A nanobody against a Trm112 family protein

The starting design is a nanobody of 125 residues, modelled against a Trm112 family protein from Ectothiorhodospiraceae. The target sequence may be only one domain of that protein.

Target sequence: MDVDPKLLEILVCPLTTVSVRALDEARLLRLNRAIARRELRYHDGSVVEVPLDEALTTTDGRIVYRIDDGIPIMLIERAIPTEYMDNWW

Starting nanobody: QVQLVETGGGLVQTGGSLRLSCKASGRTSDVTKDGWFRQAPGKERDFVAKIYVAEGDTTYADSVKGRFTISRDNASNMVYLLMNNLKPEDTAVYYCAARAWVLDPYSPPYLSSYWGQGTQVTVSS

In silico complex, binder last:
């Protein structure tokens, strides 16, 4: 992970103010499968079309933010809500 | 937003075949996947098969692999379940299911599930 660990300590979700942590590889793979299936959208309603290379998640696991070229994209409109994937077939 | 209607259920002998159909109407362009579930008397609703709209890939419950085939006609918004080599344990009410985006310009998007009314399949000895 290219993101400075000291930066992670101070980053919070711009939508909920909940702290963030690195998204693990298993969940990253699951989200990238959802991207291929057009089952992942940004908070602004647009479809996530580019696979995630790295990402952050809120500590409650509900919201994801992509990291592009080592830069976390911490914008409300680019938040990726994932709650609708729970209890899901 | 999406309405689903199943047809094609009925009575069939062990070893027989049956094809279920599911017609989707309403906001069908927002559907991302379709599926079939079934519920036998006194049991929970069980997953049978699903198909993703974008990639067309399918997943089956172990109990039906090699016997059942899910398919989708994107032009007509029809979903099918071809059931071959039927067994008495396949007896159940079969439900068509879809997941679709709920889109609203003033709210974040989410995926929701939609269900048909069910169609009875009875497999006799």
């Amino acid at each position: 992970m290219d993101v400075d660990p000291k930066l992670l300590e101070i980053l919070v979700c711009p939508l909920t103010t909940v702290s963030v942590r690195a998204l693990d590889e298993a969940r990253l793979l699951r989200l990238n499968r959802a991207i291929a299936r057009r089952e992942l959208r940004y908070h602004d309603g647009s479809v996530v079309e580019v696979p995630l290379d790295e990402a952050l998640t809120t500590t409650d696991g509900r919201i994801v933010y992509r990291i592009d070229d080592g830069i976390p994209i911490m914008l409300i409109e680019r938040a990726i809500p994932t709650e609708y994937m729970d209890n899901w077939w | 937003q999406v309405q689903l209607v199943e047809t094609g259920g009925g009575l069939v002998q062990t070893g027989g075949s049956l094809r279920l159909s599911c017609k989707a109407s309403g906001r069908t362009s927002d559907v991302t996947k379709d599926g079939w579930f079934r519920q036998a008397p006194g049991k929970e609703r069980d997953f049978v098969a699903k198909i993703y709209v974008a990639e067309g890939d399918t997943t089956y419950a172990d109990s039906v692999k090699g016997r059942f085939t899910i398919s989708r006609d994107n032009a007509s918004n029809m979903v099918y379940l071809l059931m071959n080599n039927l067994k008495p344990e396949d007896t159940a009410v079969y439900y068509c299911a879809a997941r679709a985006w709920v889109l609203d310009p003033y709210s974040p998007p989410y995926l929701s599930s939609y269900w048909g009314q069910g169609t009875q399949v009875t497999v006799s000895s």

Numbering runs sequentially along each chain and follows no antibody scheme. The nanobody's CDR2 sits against a target helix carrying A36 and R37, while CDR1 meets E39 in the loop that follows. CDR3 lies along that loop as far as H43 and reaches the target's Y84 and W88. The target's terminal W89 nestles among side chains from the framework and all three CDRs.

The structures and the effects on binding all come from computation, not experiment. Each round tests a mutation on the working design, meaning the best one so far.

We begin with D to W at position 57, in CDR2, where the aspartate forms a salt bridge with the target's R37. Bearing this substitution, the binder is predicted to bind much less strongly. No reliable pose emerges, but the likely cost is the lost charge pairing, along with the trouble of fitting a bulky indole beside the helix.

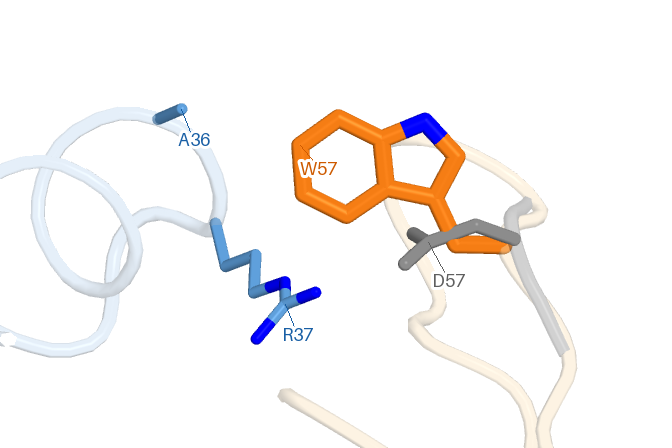
D to W at position 57, overlaid on the earlier pose near A36 and R37, with the old side chain gray, the new one orange and target residues blue. Only one of the repeated predictions is pictured each time, with dashes for its possible hydrogen bonds; the discussion ignores those that don't recur across predictions.

Round two is T to G at position 32. This CDR1 threonine hydrogen bonds to the target's E39 and rests against it. The likely effect is that binding gets far weaker. The variant has no dependable placement to inspect. Glycine offers neither a hydroxyl nor a packing surface, and it may also loosen the loop.

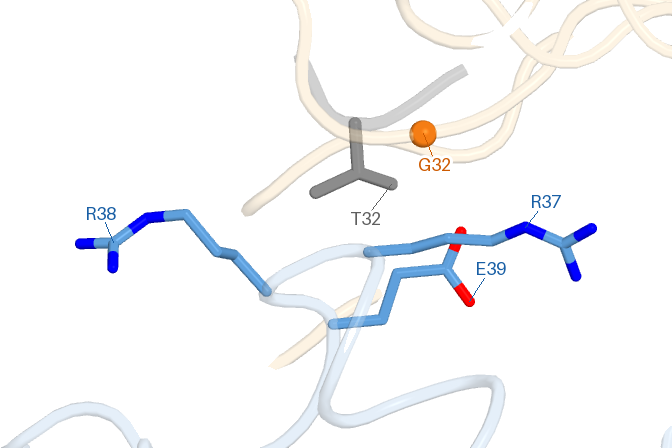
T to G at position 32, with the target's R37, R38 and E39.

Next is L to A at position 103, a CDR3 leucine lying against the target's R41. This mutation seems to hurt predicted binding badly, and the model cannot settle on a complex. An arginine has a long aliphatic stem that leucine can cover, and alanine is probably too short to do so.

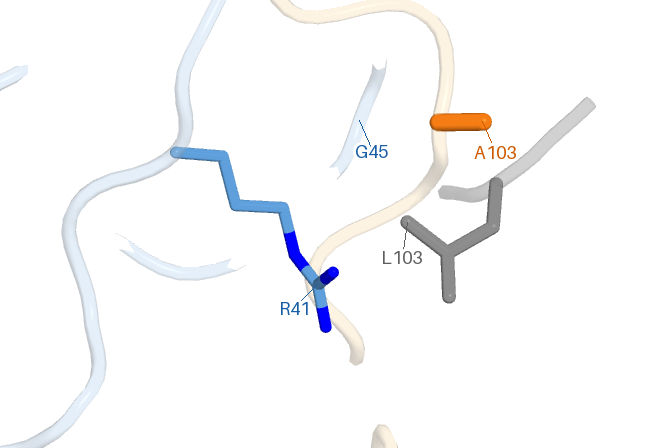
L to A at position 103, beside the target's R41 and G45.

Round four is W to D at position 101, also in CDR3. The tryptophan hydrogen bonds to the backbone of the target's R38 and spreads across E39, L40, R41 and Y84. With aspartate here, the binder is expected to bind far more weakly. The pose is uncertain, but the swap removes a broad ring surface and presumably brings a negative charge close to E39.

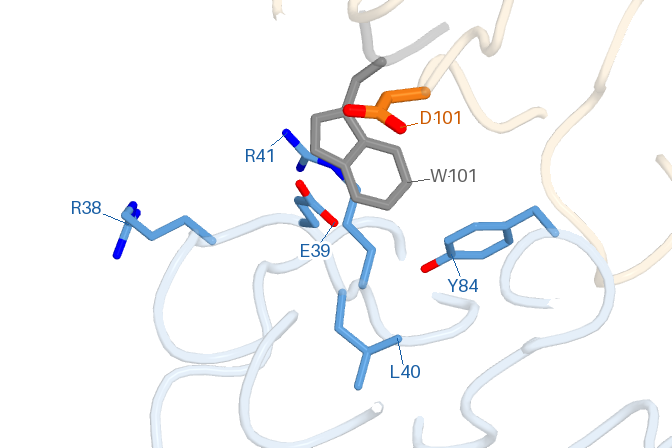
W to D at position 101, with the target's R38 to R41 and Y84.

Back in CDR2 we have E to W at position 55. The glutamate touches the target's A36 and makes a salt bridge to R37. The computed effect is a steep fall in binding, with no trustworthy pose. As at position 57, an acid beside R37 has become a large neutral ring, and I cannot separate the lost charge from the added bulk.

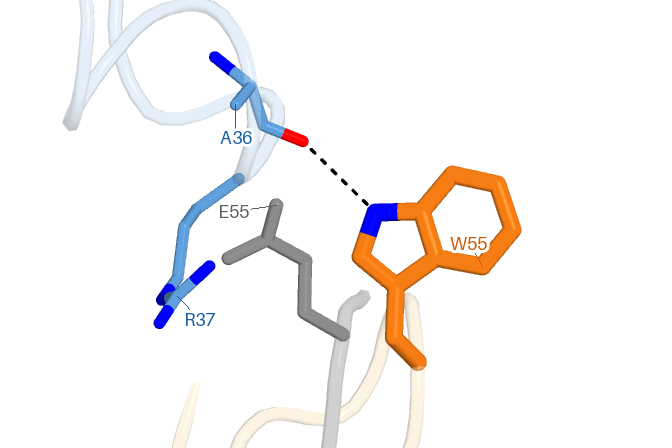
E to W at position 55, next to the target's A36 and R37.

Round six is S to G at position 113, where the CDR3 serine hydrogen bonds to the target's W89. The change appears very damaging to modelled binding, and the complex is no longer placed with confidence. Losing the hydroxyl could explain this, as could extra flexibility near the base of CDR3.

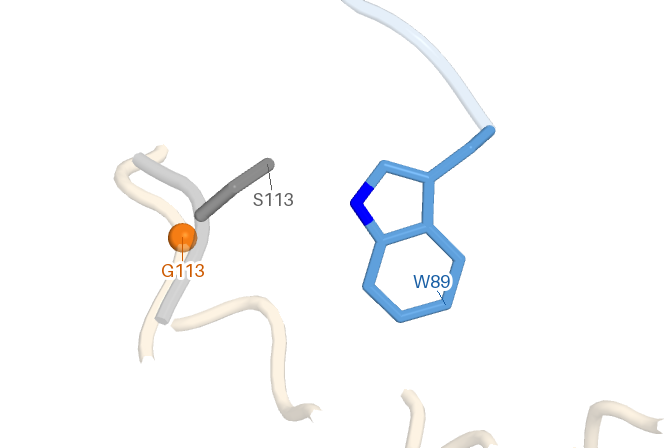
S to G at position 113, beside the target's W89.

Then comes L to V at position 111. This CDR3 leucine packs against the target's E39, Y84 and W88. Carrying valine, the binder is predicted to hold the target much less tightly, and it finds no convincing pose. Valine is still hydrophobic, but it is shorter and branches next to the backbone, so it probably fills this space poorly.

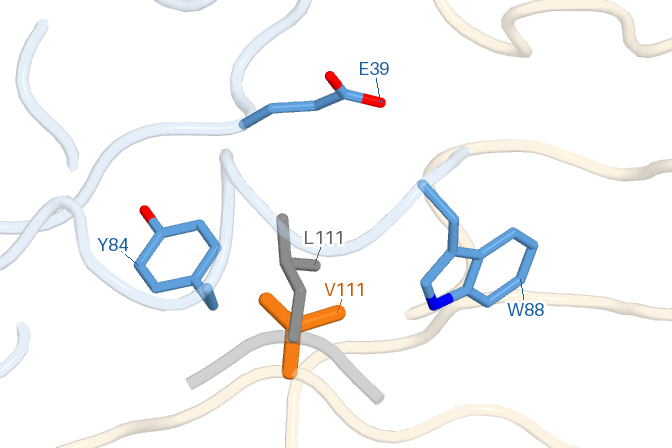
L to V at position 111, among the target's E39, Y84 and W88.

Round eight is R to S at position 99. The CDR3 arginine hydrogen bonds to the backbone of the target's Y84 and lies against W88 and W89. The likely effect is that binding gets stronger, and this variant becomes the working design. Serine keeps only the contact with W89. Elsewhere the binder's E55 gains packing against R37, while its K33 loses a hydrogen bond to the W89 backbone. These contacts do not account for the gain. Possibly the long, charged arginine was crowded among the target's rings.

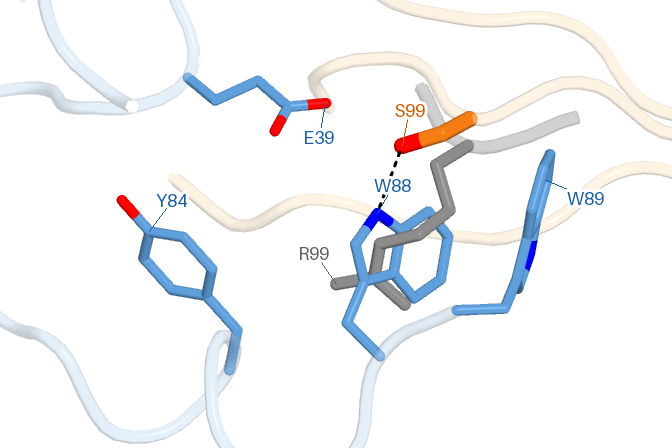
R to S at position 99, with the target's E39, Y84, W88 and W89.

On that background we try L to I at position 111, where the leucine still touches the target's E39, Y84 and W88. This seems to hurt predicted binding. Isoleucine reaches the same residues, and the binder's S99 picks up a hydrogen bond to W89, while its E55 stops packing against R37. The contacts give no clear explanation. Since isoleucine and valine both branch at the beta carbon, I suspect the site prefers leucine's shape, with isoleucine's extra carbon softening the penalty.

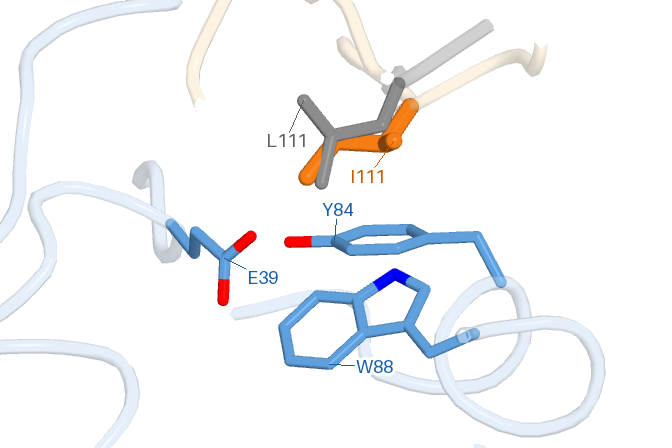
L to I at position 111, among the target's E39, Y84 and W88.

Round ten is Y to R at position 52. This CDR2 tyrosine hydrogen bonds to the target's R37 and packs against both R37 and E39. With arginine in its place, the binder is computed to bind far less strongly, and its position becomes uncertain. The flat ring is gone, and a positive charge next to R37 may add to the cost.

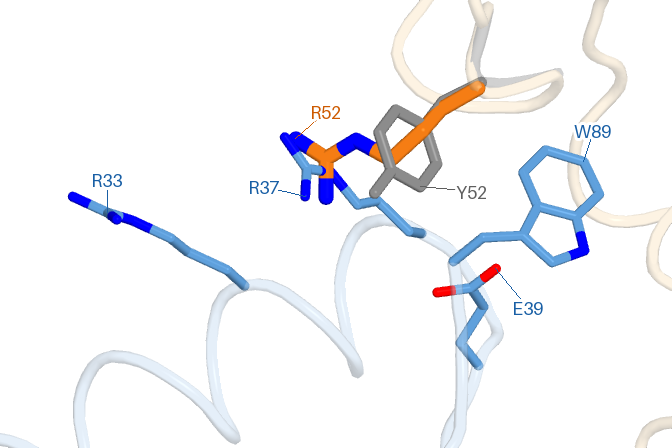
Y to R at position 52, overlaid on the earlier pose with the target's R33, R37, E39 and W89.

Next is P to R at position 109, in CDR3. In the working design the proline sits against the target's R41, H43 and G45. The expected result is much weaker binding. The arginine only grazes H43, P81 and Y84, and the binder's L103 and P108 lose their contacts with R41 and H43 respectively. Because the neighbors suffer too, the proline probably holds this stretch of CDR3 in shape.

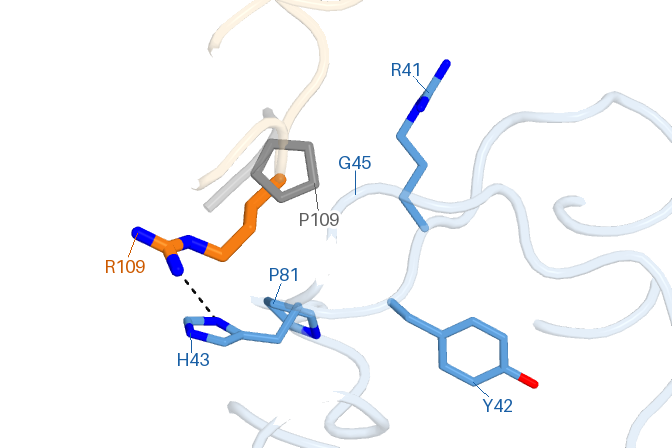
P to R at position 109, with the target's R41, Y42, H43, G45 and P81.

Round twelve is Y to S at position 110, a CDR3 tyrosine that makes only glancing contact with the target's Y84. The mutation seems to matter little for predicted binding, and it is not carried forward. Serine brushes Y84 just as lightly, which suggests that the ring contributes little to the interface.

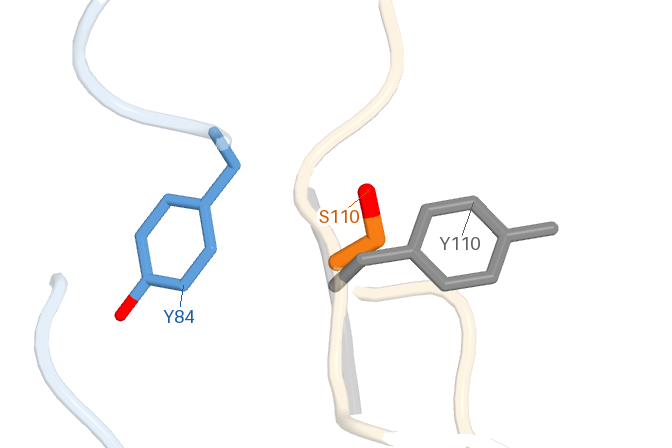
Y to S at position 110, near the target's Y84.

We return to CDR2 for Y to E at position 52, again replacing the tyrosine that hydrogen bonds to the target's R37 and lies against R37 and E39. Bearing glutamate, the binder is predicted to bind much more weakly, with no reliable pose. An acid might have paired with R37, but it would also be near E39. Since both charges fare badly, the simplest reading is that the site wants the tyrosine's ring and hydroxyl.

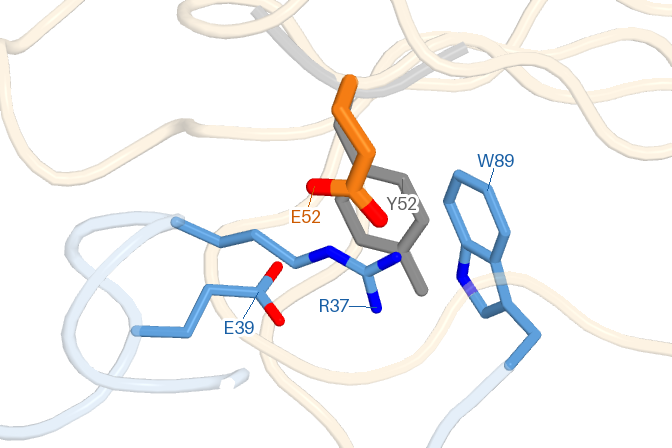
Y to E at position 52, overlaid on the earlier pose with the target's R37, E39 and W89.

Round fourteen is P to T at position 109, the proline against the target's R41, H43 and G45. The likely effect is a large loss of binding, and the model gives no firm placement. Threonine is uncharged and close to proline in size, so arginine's bulk and charge cannot be the whole story here. Both results fit a need for proline's constrained backbone and compact ring.

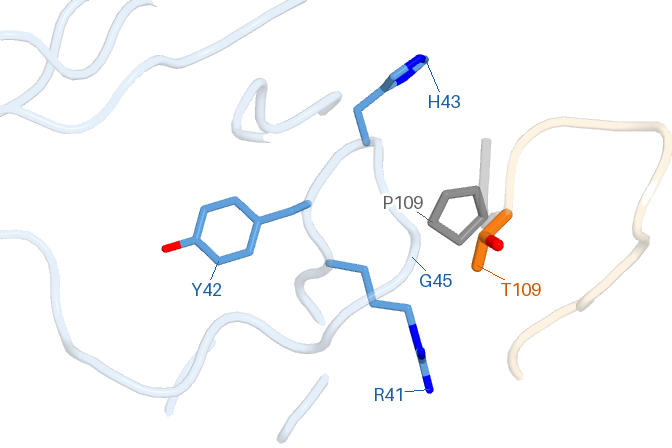
P to T at position 109, with the target's R41, Y42, H43 and G45.

Now W to Y at position 101, where the indole hydrogen bonds to the target's R38 backbone and covers E39, L40, R41 and Y84. The swap appears to hurt modelled binding severely and leaves the pose in doubt. Taken with the aspartate result, this suggests that an aromatic ring alone is not enough. Tyrosine is narrower and cannot put a hydrogen bond donor where the indole NH sits.

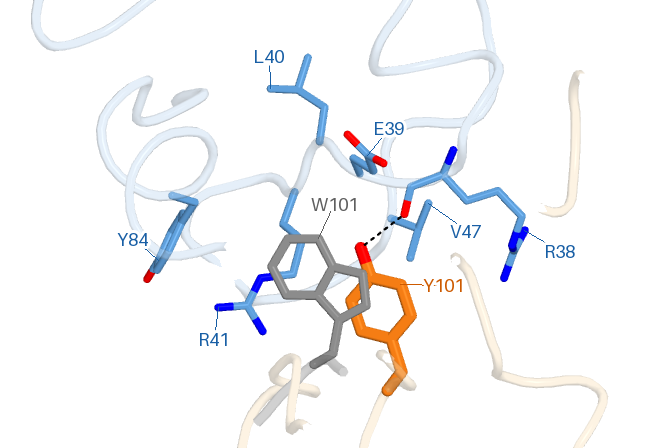
W to Y at position 101, with the target's R38 to R41, V47 and Y84.

Round sixteen is P to S at position 108, a CDR3 proline resting on the target's H43. With this substitution, the binder is expected to bind more strongly, and it becomes the working design, keeping S99 as well. The serine hydrogen bonds to H43 and packs against P81. The binder's P109 gains contact with Y42, while its E55 gives up packing against R37. The benefit plausibly comes from giving the histidine a polar partner, which proline cannot be, and letting the loop settle against the target.

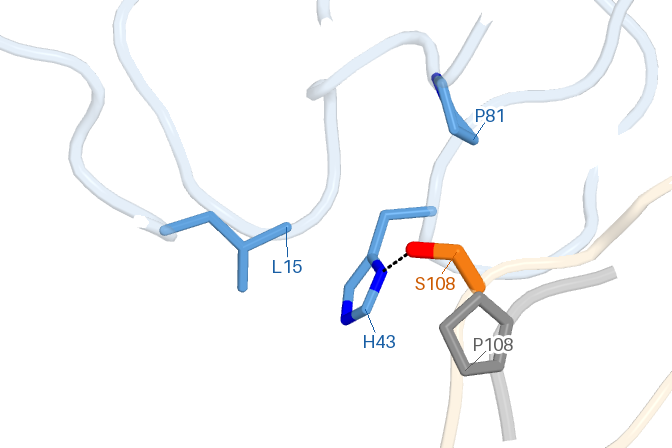
P to S at position 108, with the target's L15, H43 and P81.

In CDR1 we then have K to F at position 33. The lysine forms a salt bridge with the target's E39 and lies alongside W89. The computed effect is that binding gets far weaker, and no credible pose is found. Phenylalanine might suit the nearby tryptophans, but it probably leaves E39 enclosed without its countercharge.

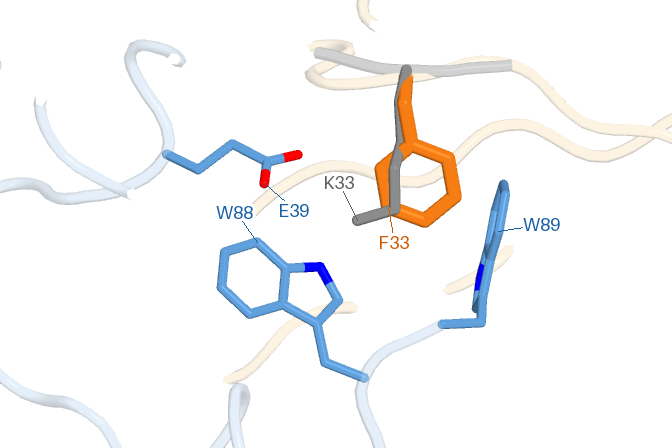
K to F at position 33, overlaid on the earlier pose with the target's E39, W88 and W89.

Round eighteen is S to W at position 99, where the serine touches the target's W89. This seems to harm predicted binding greatly, and the model cannot place the variant with any assurance. Serine does better than either arginine or tryptophan, so I infer that room is limited, with a rigid indole especially hard to accommodate.

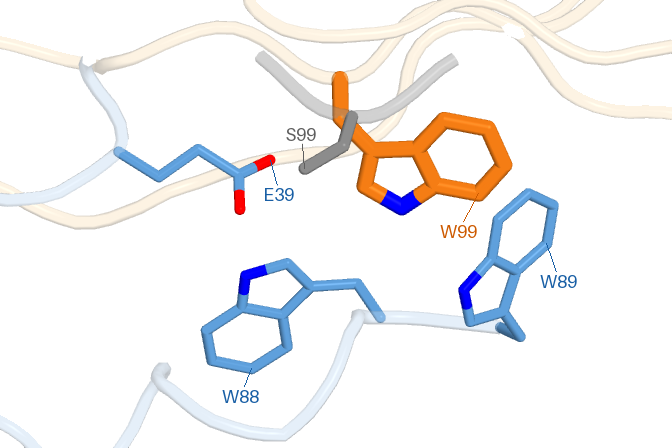
S to W at position 99, with the target's E39, W88 and W89.

Round nineteen is K to A at position 33, replacing the lysine that pairs with the target's E39 and packs against W89. Bearing alanine, the binder is predicted to bind much less strongly. Both the new alanine and the binder's S99 now touch W88, but the salt bridge and the lysine's contact with W89 are gone. A small neutral residue fares badly just as a large one does, which points to the charge pairing as the likely requirement.

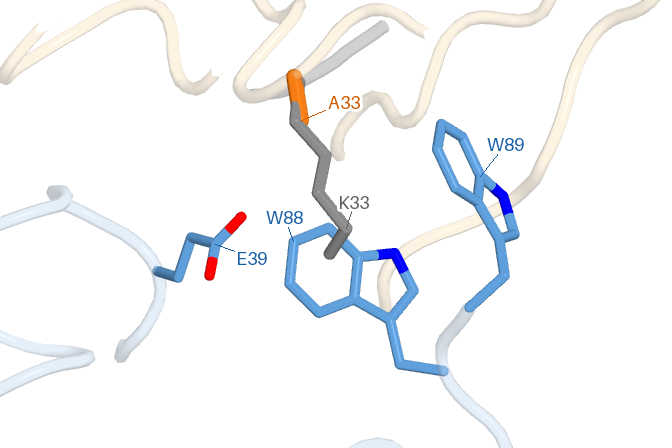
K to A at position 33, with the target's E39, W88 and W89.

The best design overall is the one from round sixteen, carrying R to S at position 99 and P to S at position 108. It is predicted to bind far better than the starting nanobody, and its interface is modelled with confidence.

Final nanobody: QVQLVETGGGLVQTGGSLRLSCKASGRTSDVTKDGWFRQAPGKERDFVAKIYVAEGDTTYADSVKGRFTISRDNASNMVYLLMNNLKPEDTAVYYCAASAWVLDPYSSPYLSSYWGQGTQVTVSS

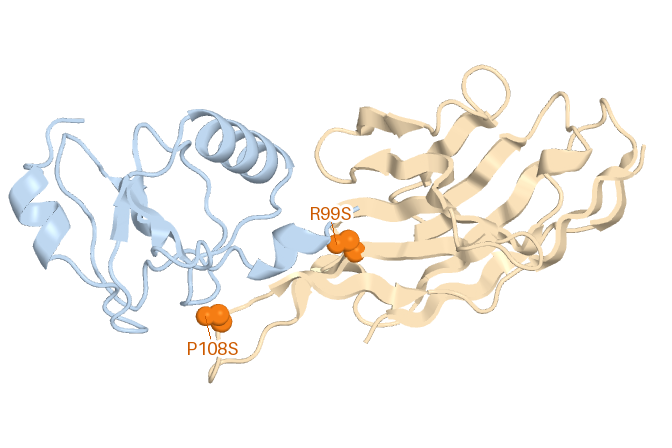
The whole final complex, with the target pale blue, the binder pale orange and the side chains changed at positions 99 and 108 as orange spheres.

For this target, the predictions favor a binder that answers the charges on R37 and E39. The binder's D57 pairs with R37 and its K33 with E39, while T32 hydrogen bonds to E39 and Y52 lies against both. Glutamate is also preferred to tryptophan at position 55, though its salt bridge is absent from the final model, where it simply touches A36.

Along the target's loop and Y84, the predictions favor specific shapes: tryptophan at binder position 101, leucines at 103 and 111, and proline at 109. Small polar side chains suit the remaining sites, with serine at 108 to hydrogen bond to H43, and at 99 and 113 beside W89. The binder's F37, K50 and A97 also surround W89, and its A54 meets R37 and R38, but these positions are untested. Position 110 looks tolerant, on the evidence of one substitution.

The things to avoid, by these predictions, are neutral residues at 33, a charge of either sign at 52, bulk at 55, 57 or 99, and trimming 32, 103 or 113 to glycine or alanine. Even conservative swaps, such as tyrosine at 101 or isoleucine at 111, are expected to cost binding.